Scientist: The target is a thioesterase domain-containing protein from Erysipelotrichales, possibly just one domain of it. The site lies mostly on its beta strands and neighbouring loops.

The target sequence is: MKQRLFEERLQYFLTQRMTDEGTINAMMDMKLVSADYEDKTVILEFPVCTWQMNPAGSLHGGMIATALDITMGCIAYISSEAVFTPTIQMAVNFVGGVKQGDCLVVEGICDHDGSRMAQTRAVAKVKSSGKVVATAIGSYVMNTKK

The starting design, a 66-residue minibinder, is: SRLSSSSRLSRREWLERAKEQAAQLMAALEASADDDDDDGDFDAEAIIEDLKDYQRYLDELLKEEQ

Backbone model:
Amino acid sequence: MKQRLFEERLQYFLTQRMTDEGTINAMMDMKLVSADYEDKTVILEFPVCTWQMNPAGSLHGGMIATALDITMGCIAYISSEAVFTPTIQMAVNFVGGVKQGDCLVVEGICDHDGSRMAQTRAVAKVKSSGKVVATAIGSYVMNTKK
Amino acid sequence: SRLSSSSRLSRREWLERAKEQAAQLMAALEASADDDDDDGDFDAEAIIEDLKDYQRYLDELLKEEQ
């Protein structure tokens, strides 16, 4: 994998997944913070919106999991030559909450590119405080067929 | 690396969790192996072999953490 291909795949991922109206990827309003080819790392941020709240006024755990899934899938996709990288496993520990009006910052790392799967991990933090609110491990199938 | 130094989990803790999750995925894939009439985009045998390679990789990394 060359750095130029990594960067091209990142741009494609962001454009296609952010603009597909009516999908959860578009509704999550993700923004790129950074990406690092050598470390196989991507950082995305997700503004926390009213529709994502649970009854207690904290960001719904499912929305945190969605942000983790998007970010790990992103680094799996851009670090590979796969056509798409569907989730085969995700394990999440929720260790804190996020209030409305803040932003969730998620760092995803591709630890291992196998013959069929990418193995990833992620950490989610509150942007304003840097507090860790979730950690995850995920595996993504590297499909080369449409 | 940056994630291992900035997270609440050490590199060893991340590796142990990865090993646990790989074993759980392996068990799930093997439990469904006799229902393989739907193997279009999902080649369970190839995924299982890759997962075995990953388990060996994790075991090597854990030795380095000793």
């Amino acid at each position: 994998m060359k750095q130029r291909l990594f960067e091209e795949r990142l741009q494609y991922f962001l454009t296609q997944r952010m603009t597909d109206e009516g999908t959860i990827n578009a509704m999550m309003d993700m923004k790129l913070v950074s990406a690092d080819y050598e470390d196989k790392t991507v950082i995305l941020e997700f503004p926390v919106c009213t529709w994502q709240m649970n009854p207690a006024g904290s960001l719904h755990g499912g929305m945190i999991a969605t942000a983790l899934d998007i970010t790990m899938g992103c680094i799996a996709y851009i670090s590979s030559e796969a056509v798409f990288t569907p989730t085969i496993q995700m394990a999440v520990n929720f260790v804190g909450g996020v209030k409305q009006g803040d932003c969730l910052v998620v760092e995803g790392i591709c630890d291992h590119d196998g013959s069929r799967m990418a193995q990833t991990r992620a950490v989610a933090k509150v942007k304003s405080s840097g507090k860790v609110v979730a950690t995850a491990i995920g595996s993504y199938v590297m499909n080369t067929k449409k | 690396s940056r994630l291992s130094s900035s997270s609440r989990l050490s590199r060893r803790e991340w590796l142990e969790r990865a090993k646990e999750q790989a074993a759980q995925l392996m068990a799930a894939l093997e439990a469904s192996a006799d229902d393989d009439d739907d193997d279009g985009d999902f080649d369970a045998e190839a995924i299982i072999e890759d997962l075995k390679d990953y388990q060996r990789y994790l075991d090597e990394l854990l030795k380095e953490e000793q």

Colleague: Every structure and outcome here is computed, and none is measured. Each design is compared with the parent sequence, the best so far, and its edits carry forward only if it improves on that parent.

Scientist: Binder Tyr54, in helix 2, rests against target His112 and Gln119. Is Tyr54 to Phe worth pursuing?

Colleague: No, it is predicted to bind far worse, and no reliable complex emerges. Phe lacks only the hydroxyl, so that group may help seat the ring among polar neighbours in this parent, though no specific hydrogen bond accounts for it.

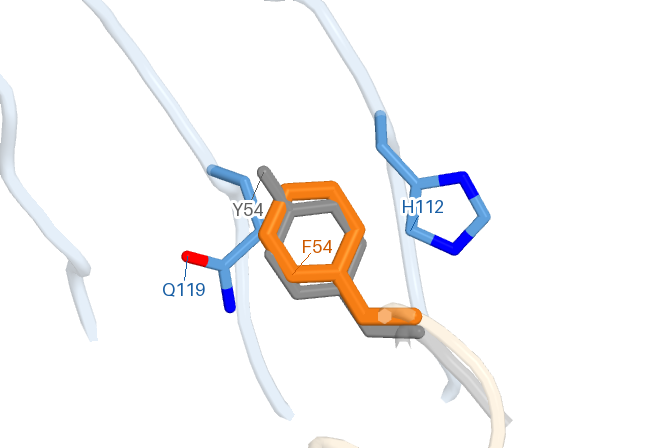
Binder Tyr54 to Phe, with the old side chain gray, the new one orange, and target His112 and Gln119 blue. Each close-up shows one of several predicted models, with close polar atoms joined by dashes; some don't hold up in repeat predictions, and the text doesn't count them.

Scientist: In helix 1, binder Arg17 hydrogen-bonds to target Thr135 and touches Ile137. In which direction does Arg17 to Val push binding?

Colleague: Sharply downward in the prediction, leaving the binder's placement uncertain. Valine's short side chain cannot make that hydrogen bond and suits a helix less well, and either could matter.

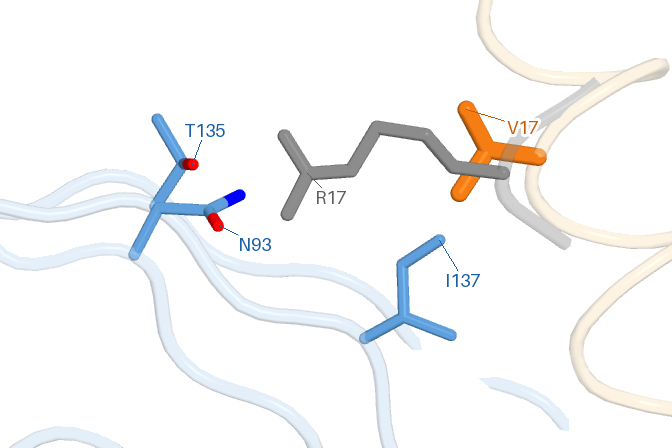
Binder Arg17 to Val beside target Asn93, Thr135 and Ile137.

Scientist: Binder Ala18 in helix 1 grazes target Ile137, and binder Tyr57 in helix 2 lies against target His112. Rate Ala18 to Met with Tyr57 to Arg: helps, hurts, or neutral?

Colleague: About neutral, as modelled. Met18 reaches target Arg121 and Ile137, while Arg57 hardly meets His112, and binder Ile47 loses target Ile88. Gains and losses may cancel.

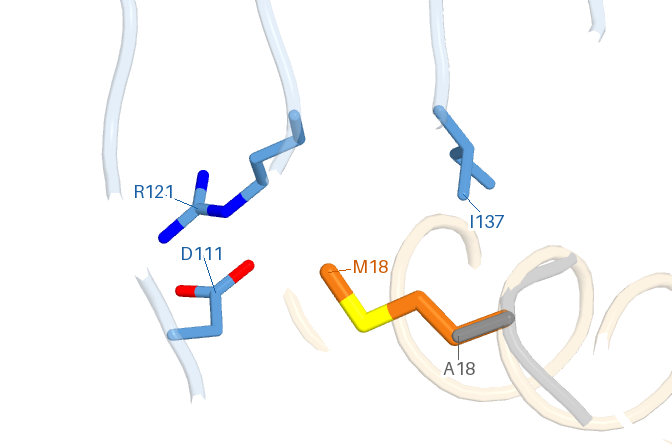
Binder Ala18 to Met near target Asp111, Arg121 and Ile137.

Scientist: Arg2, in the binder's opening loop, only brushes target Glu107. What does Arg2 to Phe do to affinity?

Colleague: It leaves predicted affinity about where it is. The ring settles against target Glu107 and Lys125, but contact between a loop and flexible, charged side chains probably adds little.

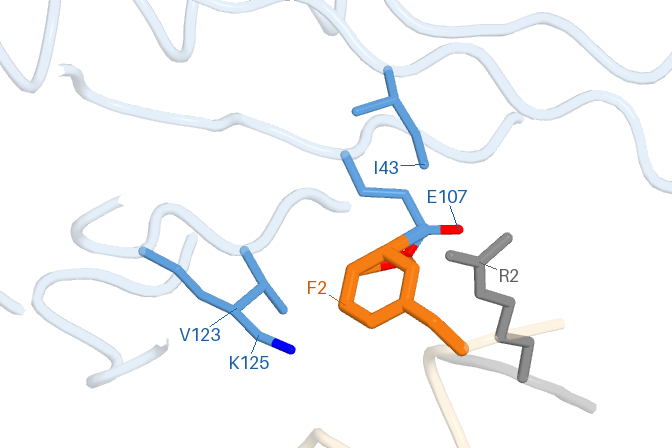
Binder Arg2 to Phe with target Ile43, Glu107, Val123 and Lys125.

Scientist: Binder Trp14, in helix 1, covers target Arg121, Val123, Thr135 and Ile137. How would Trp14 to Met change the interaction?

Colleague: It would be expected to weaken it greatly, and the model finds no dependable bound arrangement. A slim, flexible methionine probably cannot replace a broad ring spanning the strands.

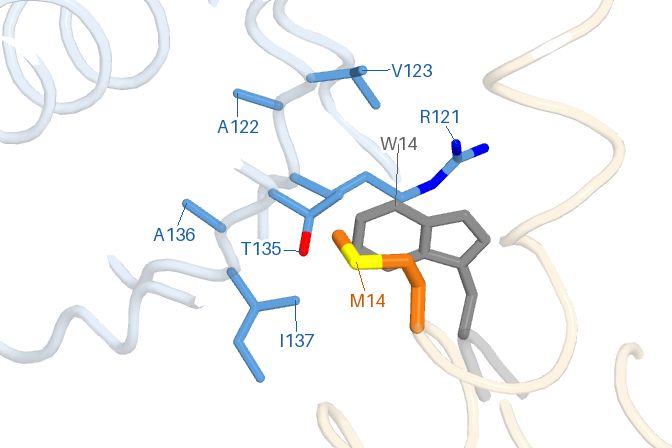
Binder Trp14 to Met facing target Arg121, Val123, Thr135 and Ile137.

Scientist: Back to binder Arg2 and its faint contact with target Glu107. Is Arg2 to Ala worth pursuing?

Colleague: Not for binding, which is predicted to be essentially unchanged. Ala2 makes no lasting target contact, suggesting that this side chain is dispensable.

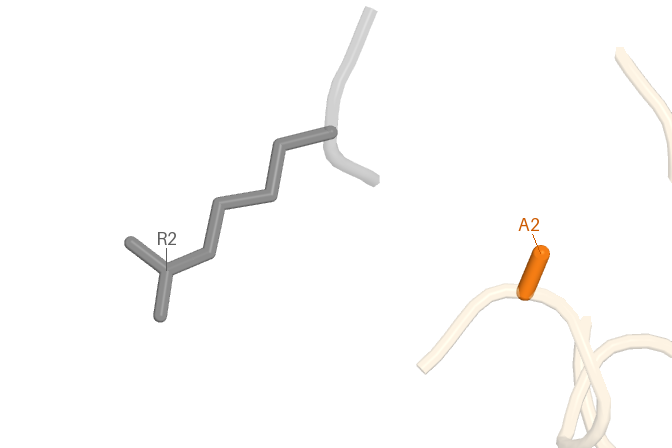
Binder Arg2 to Ala, with the old binder laid onto the new pose and no target residue close enough to draw.

Scientist: Binder Gln21, in helix 1, touches target Ala91 and hydrogen-bonds through its backbone to target Gln89. Which way does Gln21 to Ala move binding?

Colleague: Upward, by the prediction, so this becomes the parent sequence. Ala21 keeps the backbone bond and gives up the Ala91 contact. A small residue that favors helices may let this one sit more comfortably on the strands.

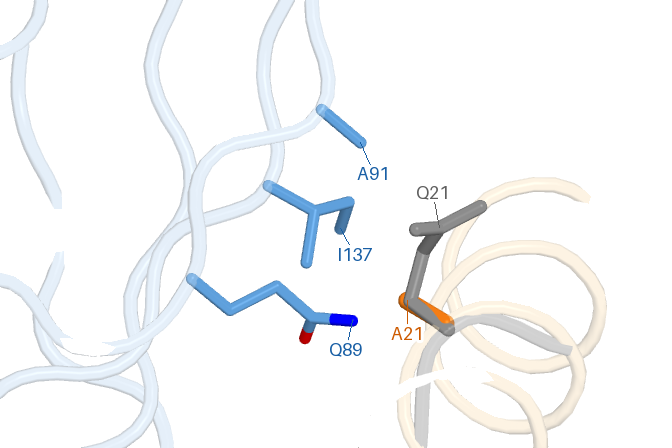
Binder Gln21 to Ala near target Gln89, Ala91 and Ile137.

Scientist: In helix 2, binder Leu51 meets target Met117, and binder Tyr57 meets target His112. Does Leu51 to Ile with Tyr57 to Phe help, hurt, or neither?

Colleague: It hurts predicted binding. Both residues keep their partners, and binder Leu29 even gains target Ile88, so the contacts don't explain the decline or show which edit causes it.

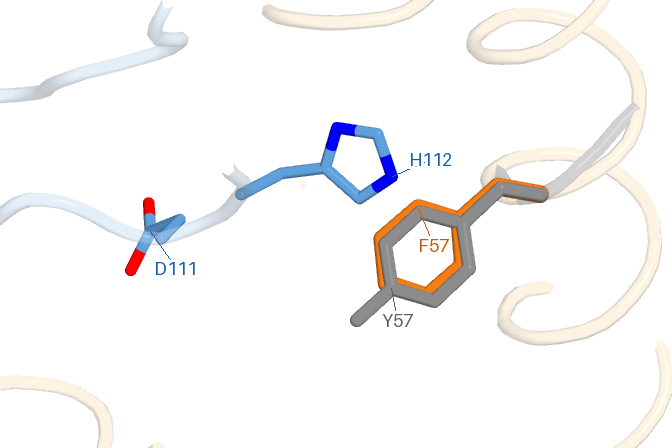
Binder Tyr57 to Phe beside target Asp111 and His112.

Scientist: Binder Asp50, in helix 2, nestles against the target stretch from Gly114 to Met117, hydrogen-bonding to the backbone of Ser115, Arg116 and Met117. What does Asp50 to Leu do to affinity?

Colleague: It greatly reduces predicted affinity, with no trustworthy docking. Aspartate's carboxylate can accept hydrogen bonds from backbone NH groups, whereas leucine would probably cover them and leave them unsatisfied.

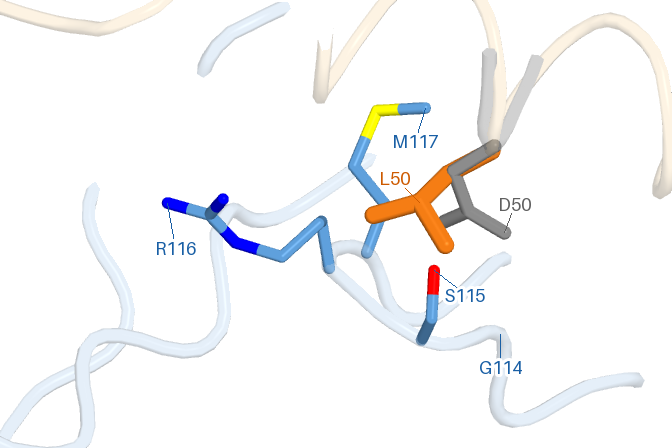
Binder Asp50 to Leu, laid onto the earlier design's pose, with target Gly114, Ser115, Arg116 and Met117.

Scientist: Binder Phe42, in the loop between the helices, touches target Ile88, and binder Tyr54 still contacts target His112 and Gln119. How would Phe42 to Tyr with Tyr54 to Phe change the interaction?

Colleague: The prediction is a much weaker interaction of uncertain geometry. Phe54 alone fares similarly in the starting design, so it may be enough to explain this. The effect of Tyr42 stays unknown.

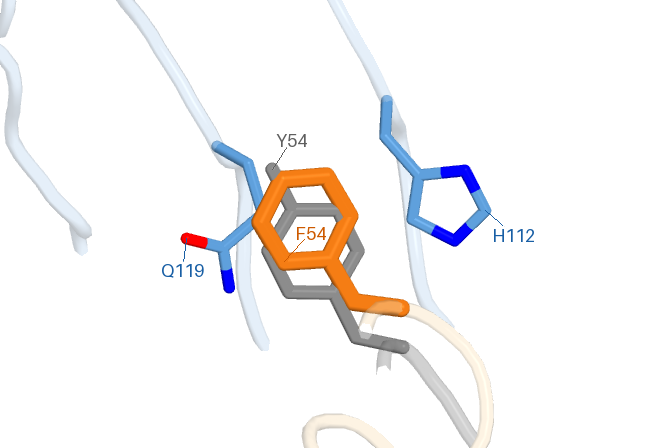
Binder Tyr54 to Phe against target His112 and Gln119.

Scientist: Binder Ala46, in helix 2, sits against target Arg116, and binder Tyr57 against target His112. Is Ala46 to Val with Tyr57 to Glu worth pursuing?

Colleague: No, computed binding is far worse, and the new contacts cannot be trusted. Glu57 removes a ring and might repel nearby target Asp111, or Val46 might crowd the target loop.

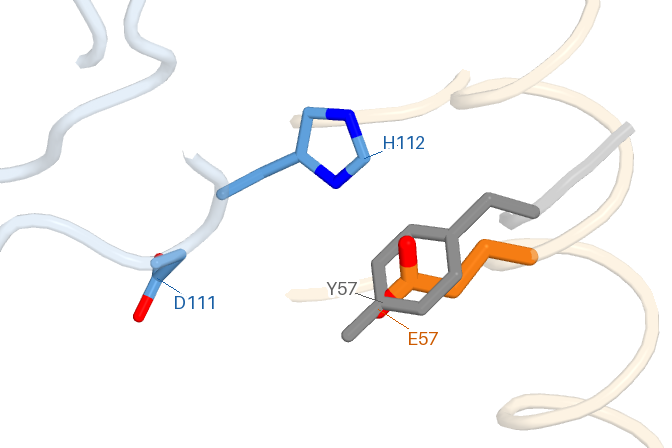
Binder Tyr57 to Glu near target Asp111 and His112.

Scientist: Binder Arg8, in the opening loop, has no stable partner on the target, while binder Tyr57 has His112. In which direction does Arg8 to Ala with Tyr57 to Trp push binding?

Colleague: Upward in the model, and both edits enter the parent sequence. Ala8 tucks against target Val123 and Val132, as binder Ser7 leaves Val132. Trp57 spans target Asp111 and His112. Either the small nonpolar contact or the wider ring could be responsible, or both.

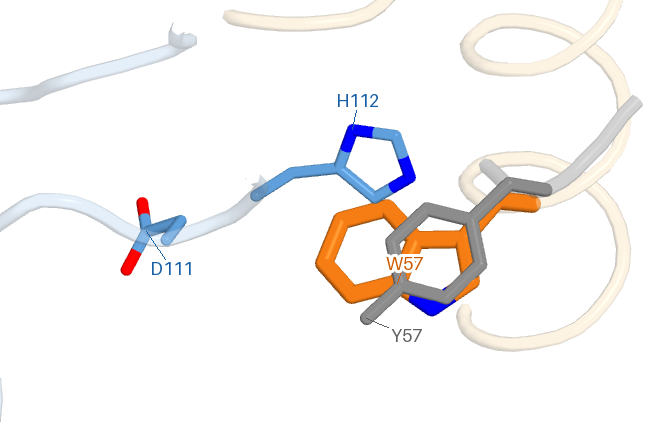
Binder Tyr57 to Trp beside target Asp111 and His112.

Scientist: Take binder Tyr54 again, on target His112 and Gln119. Rate Tyr54 to Met: helps, hurts, or neutral?

Colleague: It hurts predicted binding badly, and the binder has no convincing position. Methionine lacks both ring and hydroxyl, which suggests that nonpolar bulk alone is not enough here.

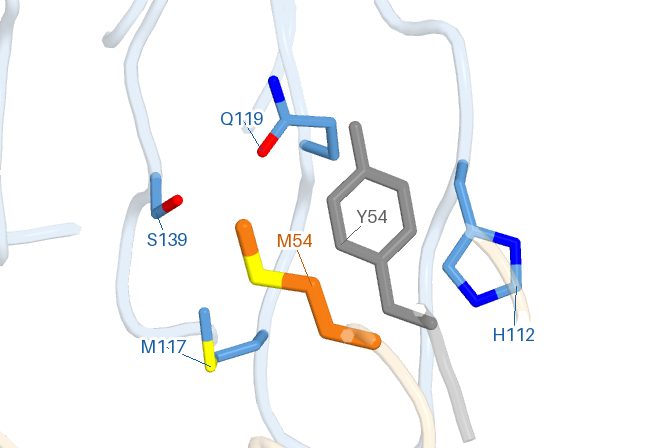
Binder Tyr54 to Met among target His112, Met117, Gln119 and Ser139.

Scientist: Binder Leu51 leans on target Met117. What does Leu51 to Arg do to affinity?

Colleague: It lowers computed affinity steeply. Arg51 keeps Met117 and hydrogen-bonds to target Gln119, but binder Asp50 loses its packing against target Ser115. Partly burying a charge and disturbing that neighbour probably cost more than the bond returns.

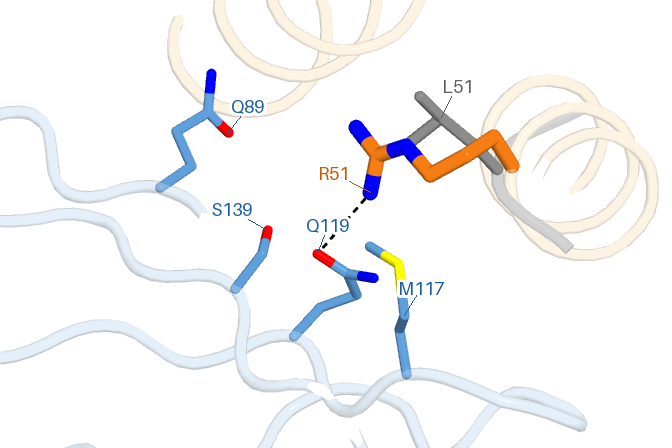
Binder Leu51 to Arg with target Gln89, Met117, Gln119 and Ser139.

Scientist: Binder Trp14 lies across target Arg121, Val123, Thr135 and Ile137, and binder Ala18 just reaches that isoleucine. How would Trp14 to Gln with Ala18 to Val change the interaction?

Colleague: It would weaken it severely, according to the prediction, which gives no reliable placement. Losing the large ring is the likely cause, given the Met14 result, although Val18 may contribute.

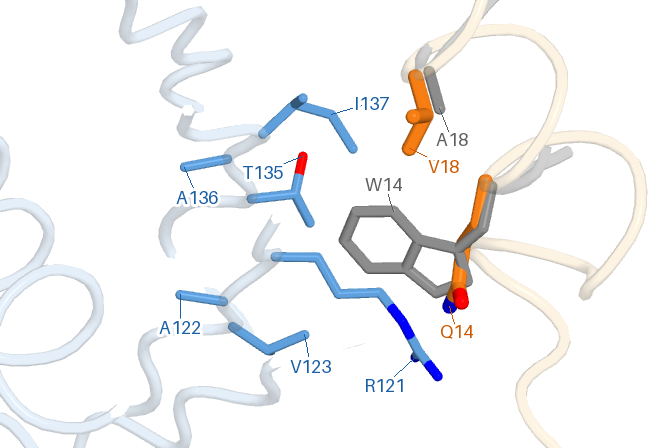
Binder Trp14 to Gln and Ala18 to Val, laid onto the earlier design's pose, near target Arg121, Val123, Thr135 and Ile137.

Scientist: Binder Arg2 now has no persistent target contact, and binder Ile47, in helix 2, touches target Ile88 and Met117. Is Arg2 to His with Ile47 to Glu worth pursuing?

Colleague: Not for binding, which is modelled as about the same. His2 stays free, while Glu47 keeps both contacts and forms a salt bridge with target Arg116. Binder Asp41 gains target Phe84 and a backbone hydrogen bond to Arg116, and binder Phe42 gains target Pro86. The cost of stripping water from glutamate may offset these additions.

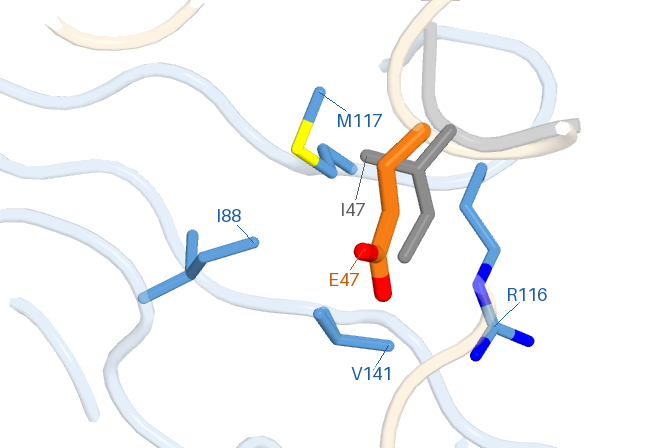
Binder Ile47 to Glu among target Ile88, Arg116, Met117 and Val141.

Scientist: Binder Ala18 skims target Ile137, and binder Tyr54 rests on target His112 and Gln119. Where does Ala18 to Tyr with Tyr54 to Phe send binding?

Colleague: Upward, as predicted, and the parent sequence takes both edits. Tyr18 fits against target Asp111, Gln119, Thr120 and Ile137, hydrogen-bonding to Asp111 and the backbone of Thr120 and Arg121. Phe54 keeps the old ring's partners, and binder Leu3 gains Asp111. Since Phe54 fares poorly in earlier parents, Tyr18 plausibly supplies an anchor that makes the hydroxyl at 54 dispensable, though no design isolates it.

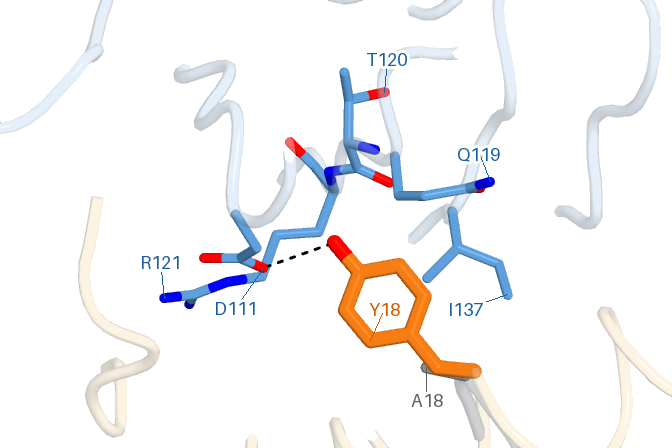
Binder Ala18 to Tyr with target Asp111, Gln119, Thr120, Arg121 and Ile137.

Scientist: Binder Tyr18 holds that network around target Asp111, and binder Asp50 grips the target backbone from Ser115 to Met117. Is Tyr18 to Lys with Asp50 to Glu helpful, harmful, or neutral?

Colleague: Very harmful to predicted binding. Lys18 hydrogen-bonds to target Gln119 and the backbone of Thr120 and Gly138, but loses Asp111, as do binder Leu3 and Trp57. Glu50 still bonds to the target loop, while binder Ile47 loses target Val141. The missing ring could be responsible, or the longer acid could displace helix 2.

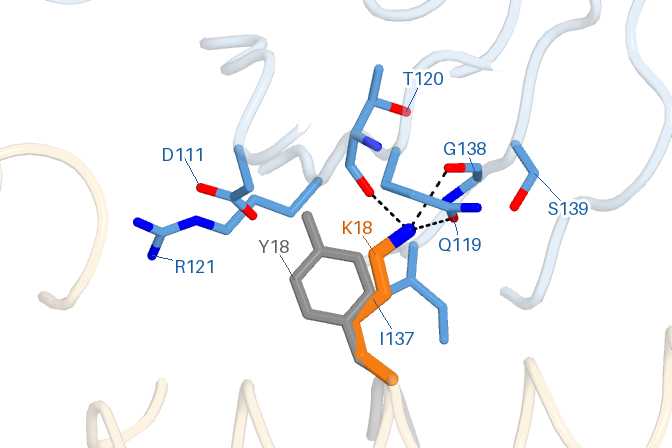
Binder Tyr18 to Lys near target Asp111, Gln119, Thr120, Ile137 and Gly138.

Scientist: In this parent, binder Leu51 still contacts target Met117. What does Leu51 to Arg do to affinity here?

Colleague: It reduces predicted affinity, though less drastically than before. Arg51 retains Met117 and hydrogen-bonds to target Gln119 and Ser139, and binder Asp43 gains a salt bridge with target Arg116. Binder Asp50 again loses its packing on target Ser115, so a long, charged side chain seems a poor fit in either parent.

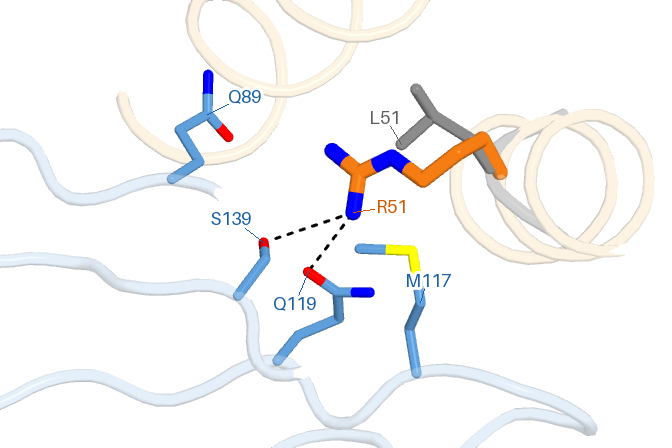
Binder Leu51 to Arg beside target Gln89, Met117, Gln119 and Ser139.

Scientist: Which design comes out best overall?

Colleague: The one carrying Arg8 to Ala, Ala18 to Tyr, Gln21 to Ala, Tyr54 to Phe and Tyr57 to Trp. It is predicted to bind far better than the start, with a confidently modelled interface.

Its sequence is: SRLSSSSALSRREWLERYKEAAAQLMAALEASADDDDDDGDFDAEAIIEDLKDFQRWLDELLKEEQ

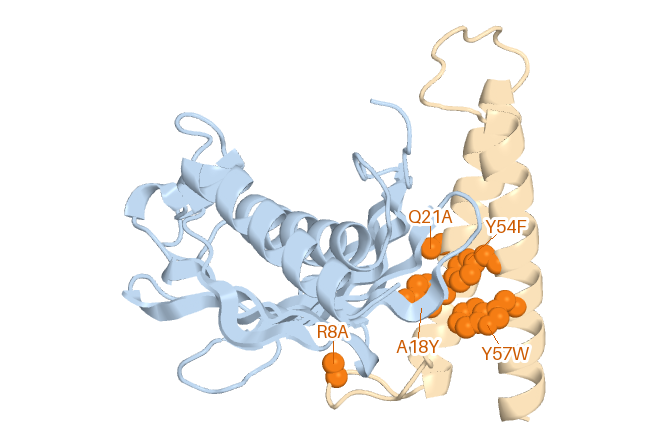
The whole final complex, with the target pale blue, the binder pale orange, and side chains that differ from the start as orange spheres.

Scientist: So what does this target want from a binder?

Colleague: On binder helix 1, the predictions favor broad Trp14 over target Val123 and Ile137, Arg17 bonding to target Thr135, Tyr18 reaching target Asp111 and the strand backbone, and a small alanine at 21.

On helix 2, they favor Asp50 against the target loop's backbone, nonpolar Leu51 on target Met117, and aromatic rings at 54 and 57 around target His112. Phe54 succeeds only in the design that also brings Tyr18. Elsewhere, the best design has Ala8 against target Val123 and Val132, and binder Leu25, Phe42 and Ile47 around target Ile88. Binder position 2 tolerates varied side chains.

The predictions argue against shrinking binder Trp14 or Arg17, making position 50 nonpolar, removing the ring at 54, or putting arginine at 51. Extra hydrogen bonds and salt bridges alone do not assure better predicted binding, so favor those that leave the existing anchors undisturbed.